Engineer: The surface in question is a patch of helices, with neighbouring strands and loops, on Drosophila PDZ domain-containing protein 8 (Pdzd8). The binder is an antibody Fv, numbered sequentially along each chain.

Target: HQESLRRASALVSLNFVMQFLFHEFKNSNRVRKWFYRKLSIELDELISKTTTGKLLDKLTIKELELGDQFPDVKSLSVHNVELDKDEQRIENLDLLLDINYVGNFTTSIDADMVLGKKGSITLRVKQLSGMARLQFTRKPYTHWSISFLGDPELILDIESKYQGRQMQSNITNLISNQIRKAVRRKHTLPNYKLRYKP

Starting binder: VH: QVQLVQSGAEVKKPGASVKVSCKASGGTFSNYVIHWVRQAPGQGLEWIGYIIPLFGIAYYNQKFKNRVTMTRDTSTSTAYMELSRLRSEDTAVYYCARGSYTSSGYEYFDYWGQGTTLTVSS VL: DIQMTQSPSSLSASVGDRVTITCKASQSVSYEGDSYMNWYQQKPGKAPKLLIYKASSLQSGVPSRFSGSGSGTDFTLTISPVQAEDFATYYCQQSYSDPYTFGAGTKLELK

Co-folded model of the target and the binder:
Amino acid sequence: HQESLRRASALVSLNFVMQFLFHEFKNSNRVRKWFYRKLSIELDELISKTTTGKLLDKLTIKELELGDQFPDVKSLSVHNVELDKDEQRIENLDLLLDINYVGNFTTSIDADMVLGKKGSITLRVKQLSGMARLQFTRKPYTHWSISFLGDPELILDIESKYQGRQMQSNITNLISNQIRKAVRRKHTLPNYKLRYKP
Amino acid sequence: QVQLVQSGAEVKKPGASVKVSCKASGGTFSNYVIHWVRQAPGQGLEWIGYIIPLFGIAYYNQKFKNRVTMTRDTSTSTAYMELSRLRSEDTAVYYCARGSYTSSGYEYFDYWGQGTTLTVSS
Amino acid sequence: DIQMTQSPSSLSASVGDRVTITCKASQSVSYEGDSYMNWYQQKPGKAPKLLIYKASSLQSGVPSRFSGSGSGTDFTLTISPVQAEDFATYYCQQSYSDPYTFGAGTKLELK
């Protein structure tokens, strides 16, 4: 009971600090460039690994808004810690985070297609909730990775246009289906890694 | 209402090609996906692939990747499936089906064509 | 590829019976509380007809005597009470990942 209240207080403080830092830095050029680069990598992989990419000349990120909130951490635990032989350094660290995100991350992507056709998608993340694994490891090289475990809740608002006109709802729902399939593939493949190399 | 009408029965020799058509009426062709599914005599159903008519993009079951081509003609609201290098094992009824999506992106096949019988024999 | 195993391959029933057909996927076909499992009815010489989508949602125009349940890898189609027009072959189908795959079918026959 008392220990449960202490954990709740620590999480409130953590979330307050993370929200403060988010609002202080979300508009910095360095932070925005980092997110832009990460999304560009994901889009390049989408083009190179799908048949749809053969019909696309260029994808352009028109809008990238980080939203109005940082993900709320509902729980944080150390799942695994491994030390080196001399117990001087961490060789592997697994953290489990239960997160709830409702910050309205928004991106708009323009597609230049073959034969001069043009499309665009505006995607807003209304909710992303679930258990995430944040892993640090030194083998085979030093990096961090993040992946979702289980079935995260993902609620999206999608607007789509083709040749300047809003697409019919069934086509927008098709796009939602494709996004969900892509997320399911990454979710079932725990080795998708957003890596940071010092 | 929504109706998918397929081309008539075909008899082909091994090594030939066949092109089956699927004409949609009673709905907006370009707003949906067209799947192709086949059924050999006395057997179950086998998914071949689909085409997105708005974009002309097709996805194939790898089993058929080198032998199947899906196309469409939006002006006639017609989808086509061409299967080449026919074998006797390709003898089947070939169906087109319309793919629809719920607001959460769940796909379901709401309308089916009547089927096109293909017989491959020497 | 996700393999779909239906059982039984056939069964006999009388009008008024309750029948249950099962379908097992080789891996989970559920995500975000949605199960990507559909059920079809097919009568001889006819195209398949969608009965159930999303494991338990009844397609428009399908009688309420049909119901679906299950999640993850294990799914069931229940017909209660069986009517004369229900003697047909039933297929499960996953739409979780490409390629979409069907069960081998369950033939429901008049006893």

Analyst: Every structure and binding outcome here is predicted, and none is measured. Each variant is compared with the parent sequence, meaning the best design so far.

Engineer: What does heavy Glu107Asn + light Tyr100Glu do to affinity?

Analyst: The starting binder has no reliable placement, so the old contacts are unknown. Predicted affinity falls. The variant cannot be placed either, leaving the drop unexplained.

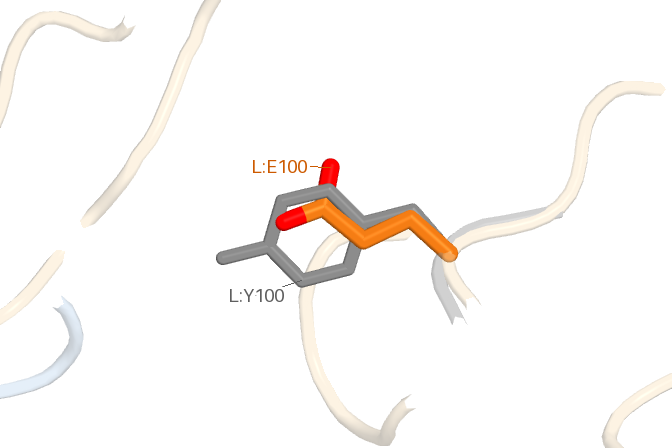
Light Tyr100Glu, with the old binder overlaid on the new pose, has the old side chain in gray and the new in orange, with no target residue (otherwise blue) near enough to draw. Only one of the repeated predictions is pictured each time, with dashes for its possible hydrogen bonds; some don't hold up in repeat predictions, and the text doesn't count them.

Engineer: Is heavy Leu54Met + heavy Ile57Phe bad news for binding?

Analyst: Neither original CDR-H2 residue has known partners. Yes, it is predicted to be bad news, and the geometry remains too uncertain to say why.

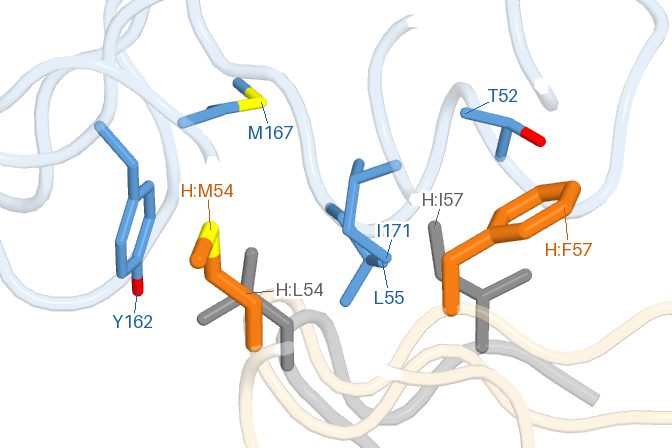
Heavy Leu54Met + heavy Ile57Phe are shown with target Thr52, Leu55, Tyr162, Met167 and Ile171.

Engineer: Is binding preserved, improved or reduced following heavy Ile57Tyr + light Tyr31Phe?

Analyst: The old contacts in CDR-H2 and CDR-L1 are again unknown. Modelled binding is reduced, with no trustworthy structure to interpret, so the starting design remains the parent sequence.

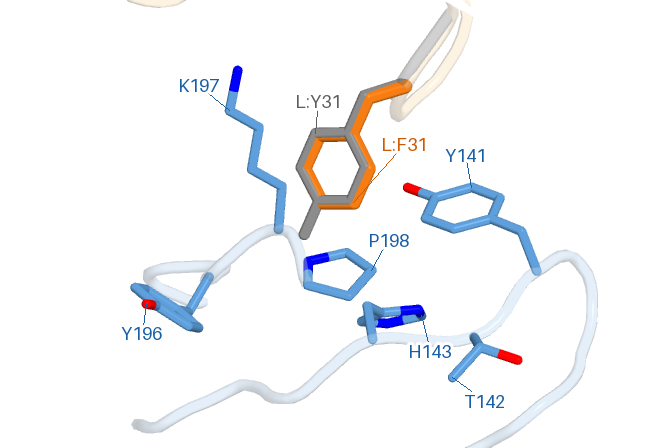
Light Tyr31Phe, with the old binder overlaid, appears near target Tyr141, His143 and Tyr196.

Engineer: Would heavy Phe55Trp + light Glu32Ser strengthen the grip?

Analyst: Neither old residue can be located on the target. Yes, the predicted grip strengthens greatly, and this becomes the parent sequence.

A definite pose emerges. Heavy Trp55 nestles among target Leu55, Met113, Tyr162, Met167 and Ile171. Light Ser32 hydrogen-bonds to target Arg180 and the backbone of Pro152 and Leu154. The larger ring plausibly fills a hydrophobic patch, while serine may fit where glutamate would crowd the backbone or repel target Asp151 and Glu153. Neither swap can take sole credit.

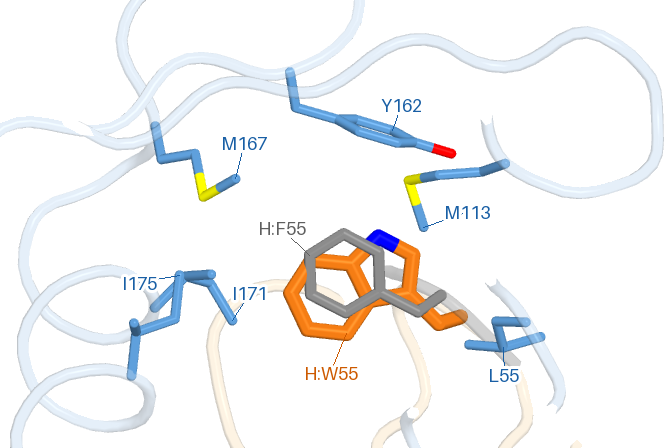
Heavy Phe55Trp is shown with target Leu55, Met113, Tyr162, Met167, Ile171 and Ile175.

Engineer: Predict the effect of heavy Asn31Ser + heavy Leu54Ile on complex formation.

Analyst: Heavy Asn31, in CDR-H1, rests against target Gln168 and bonds through its backbone to Asn170. Heavy Leu54 touches target Ile171. Complex formation is predicted to be essentially unaffected, so the parent sequence stays. Serine keeps both contacts, and isoleucine shifts to target Tyr162, apparently an even trade.

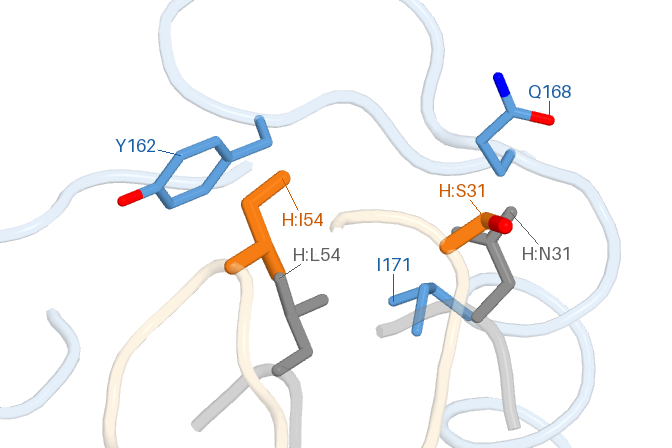
Heavy Asn31Ser + heavy Leu54Ile appear beside target Tyr162, Gln168 and Ile171.

Engineer: Is light Tyr100Asn a gain-of-affinity swap?

Analyst: This CDR-L3 tyrosine hydrogen-bonds to target Lys181. No, computed affinity is about unchanged, and the swap is dropped. Asparagine finds no lasting partner. Either the bond matters little, or new ones from heavy Ser30 and heavy Asn31 compensate.

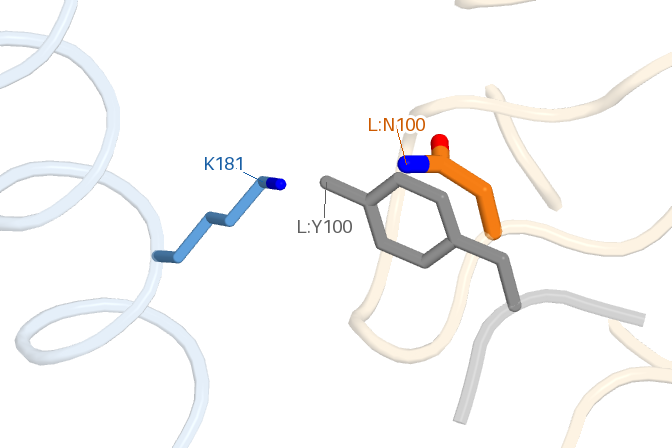
Light Tyr100Asn is shown with target Lys181.

Engineer: What does heavy Leu54Ile + heavy Ile57Phe + light Tyr31Phe do to affinity?

Analyst: Heavy Leu54 touches target Ile171, heavy Ile57 meets target Leu55, and light Tyr31 lies against target Pro152 and Arg184. Predicted affinity rises, and all three swaps carry forward.

Heavy Ile54 moves to target Tyr162, and heavy Phe57 covers target Thr51, Thr52 and Leu55. Light Phe31 keeps its partners and adds target Arg180, Val183 and Thr188. Broader nonpolar packing probably helps, though no swap is isolated. Both phenylalanines also appear in earlier losing variants, so context seems to matter.

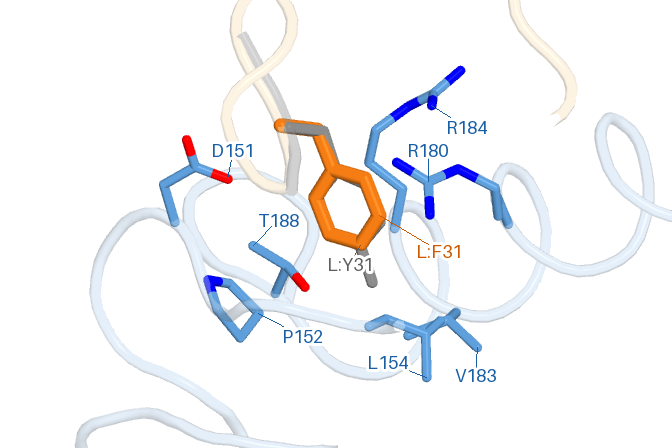
Light Tyr31Phe appears among target Pro152, Leu154, Arg180, Val183, Arg184 and Thr188.

Engineer: Is heavy Asn31Ser + heavy Phe57Tyr + light Ser30Arg bad news?

Analyst: Heavy Asn31 engages target Gln168, Asn170 and Ile171, heavy Phe57 has the partners just described, and light Ser30 only grazes target Asp151. The prediction is neither good nor bad, so the parent sequence stands.

Light Arg30 forms a salt bridge with target Asp151. Heavy Ser31 bonds to target Gln168 but loses the bonds to the backbone of Asn170 and Ile171. Heavy Tyr57 bonds to the backbone of target Thr51 and leans on Lys54 and Leu55. Gains and losses may cancel.

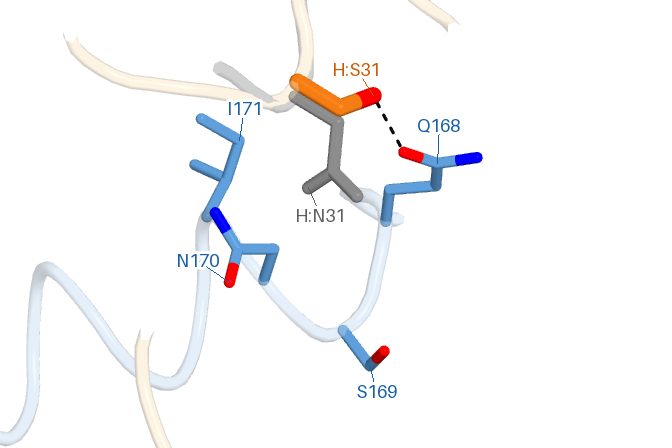
Heavy Asn31Ser is shown with target Gln168, Ser169, Asn170 and Ile171.

Engineer: Is binding preserved, improved or reduced following heavy Tyr101His + heavy Ser104Leu + light Phe31Met?

Analyst: In CDR-H3, heavy Tyr101 lies along target Asn173, Leu174 and Asn177, and the heavy Ser104 backbone bonds to target Arg180. Light Phe31 sits between target Pro152 and that helix. Predicted binding is sharply reduced, and the variant is discarded. No dependable pose survives. Replacing two well-packed rings could explain it, as could leucine's bulk.

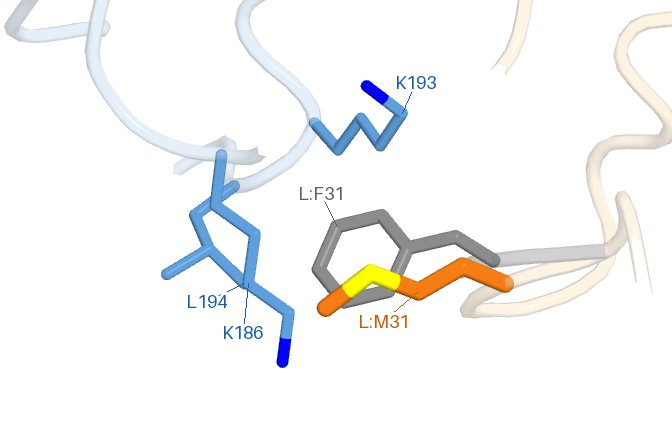
Light Phe31Met, with the old binder overlaid, appears near target Lys186, Lys193 and Leu194.

Engineer: Would heavy Ser30Thr strengthen the grip?

Analyst: The serine merely brushes target Gln168 and Ile171. No, modelled binding stays roughly where it is, and serine is retained. Threonine only skims target Ile171, so its extra methyl probably has little to do.

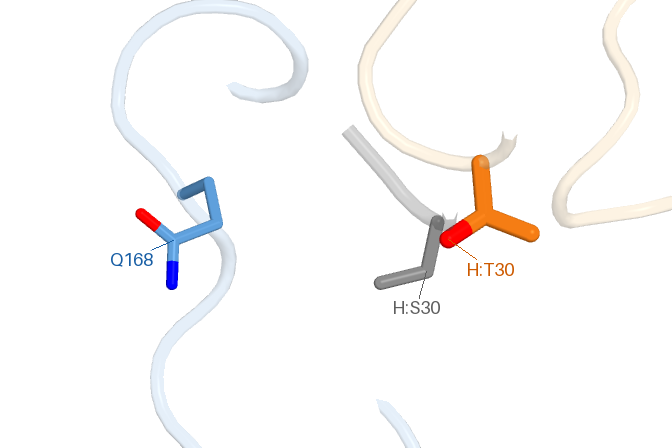
Heavy Ser30Thr is shown with target Gln168.

Engineer: Predict the effect of light Ser30Arg alone.

Analyst: The serine scarcely reaches target Asp151. Complex formation is predicted to be favoured, and the swap joins the parent sequence.

Arginine lies against target Asp151 and forms a salt bridge. Its reach and charge apparently outweigh two lost links, light Asp34 to target Arg180 and light Tyr36 to target Arg184. This suggests that heavy Asn31Ser, heavy Phe57Tyr or both mask its benefit in the earlier combination.

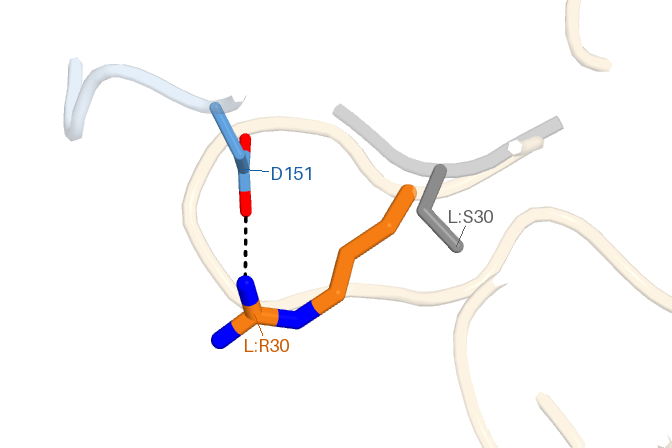
Light Ser30Arg appears beside target Asp151.

Engineer: Is heavy Lys65Glu a gain-of-affinity swap?

Analyst: This framework lysine has no persistent target contact. No, expected affinity is essentially unchanged, so lysine stays. Glutamate has none either, which probably explains the indifference to charge.

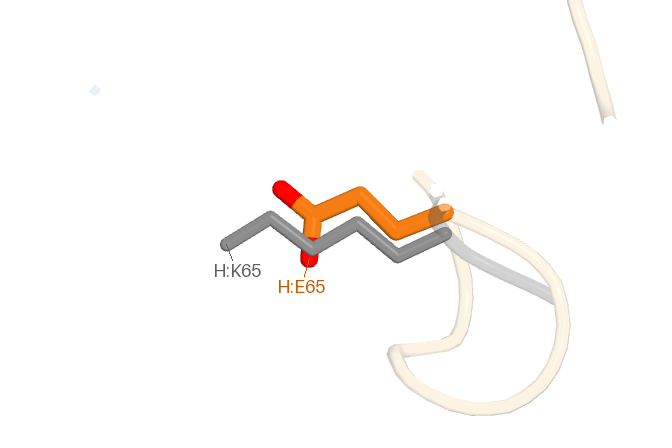
Heavy Lys65Glu is shown with no target residue close enough to draw.

Engineer: What does heavy Trp55Thr + heavy Tyr101Leu do to affinity?

Analyst: Heavy Trp55 now contacts target Met113, Tyr162, Met167, Ile171 and Ile175. Heavy Tyr101 lines the helix, its backbone bonding to target Asn170 and Asn173. Predicted affinity falls steeply, and both originals stay. The binder can no longer be placed reliably. Smaller side chains probably cannot replace that aromatic surface, though the two losses cannot be separated.

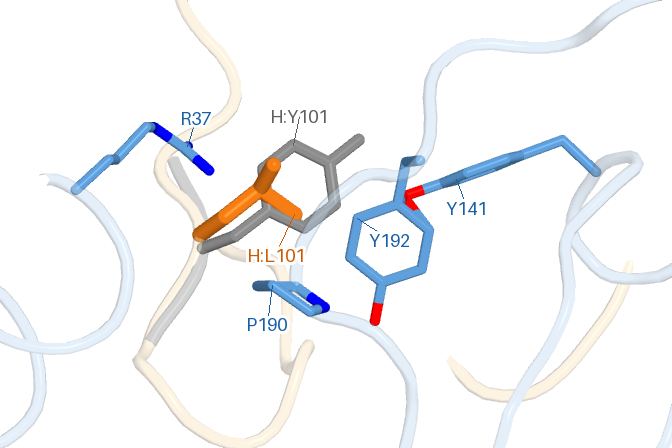
Heavy Tyr101Leu, with the old binder overlaid, appears near target Arg37, Tyr141, Pro190 and Tyr192.

Engineer: Is heavy Gly27Tyr + light Ser97Asp bad news?

Analyst: Neither residue, in CDR-H1 and CDR-L3 respectively, touches the target consistently. No, the predicted effect is neutral, and neither swap is kept. Heavy Tyr27 finds no stable partner, while light Asp97 forms a salt bridge with target Arg185. That pairing may only repay the cost of displacing water.

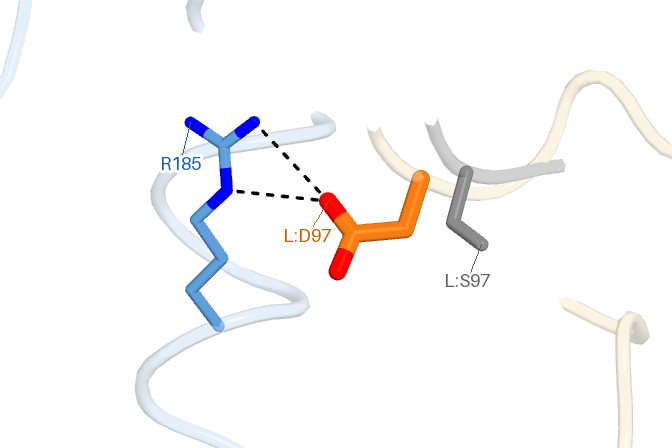
Light Ser97Asp is shown with target Arg185.

Engineer: Which design comes out best?

Analyst: It carries heavy Leu54Ile + heavy Phe55Trp + heavy Ile57Phe + light Ser30Arg + light Tyr31Phe + light Glu32Ser. It is predicted to bind far better than the start, with moderate confidence in the interface.

Final binder: VH: QVQLVQSGAEVKKPGASVKVSCKASGGTFSNYVIHWVRQAPGQGLEWIGYIIPIWGFAYYNQKFKNRVTMTRDTSTSTAYMELSRLRSEDTAVYYCARGSYTSSGYEYFDYWGQGTTLTVSS VL: DIQMTQSPSSLSASVGDRVTITCKASQSVRFSGDSYMNWYQQKPGKAPKLLIYKASSLQSGVPSRFSGSGSGTDFTLTISPVQAEDFATYYCQQSYSDPYTFGAGTKLELK

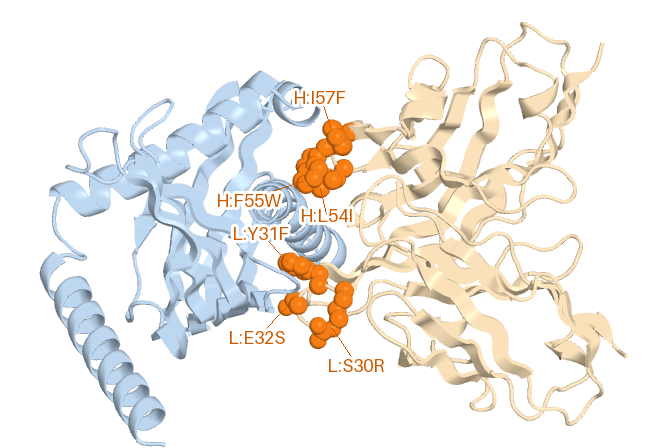
The whole complex shows the target in pale blue, the binder in pale orange and the changed side chains as orange spheres.

Engineer: What does this target want from a binder?

Analyst: The predictions favour aromatic packing: heavy Trp55 in the hydrophobic patch around target Met113 and Tyr162, heavy Phe57 against target Leu55, heavy Tyr101 along the helix at target Leu174, and light Phe31 between target Pro152 and Arg184. They also favour a small hydrogen-bonding residue at light 32. Those preferences rest on combined swaps, whereas the long, positive light Arg30 opposite target Asp151 helps by itself.

They argue against stripping out the central rings in combination, and show little return from changing heavy 27, 30 or 65. An added salt bridge does not guarantee better predicted binding.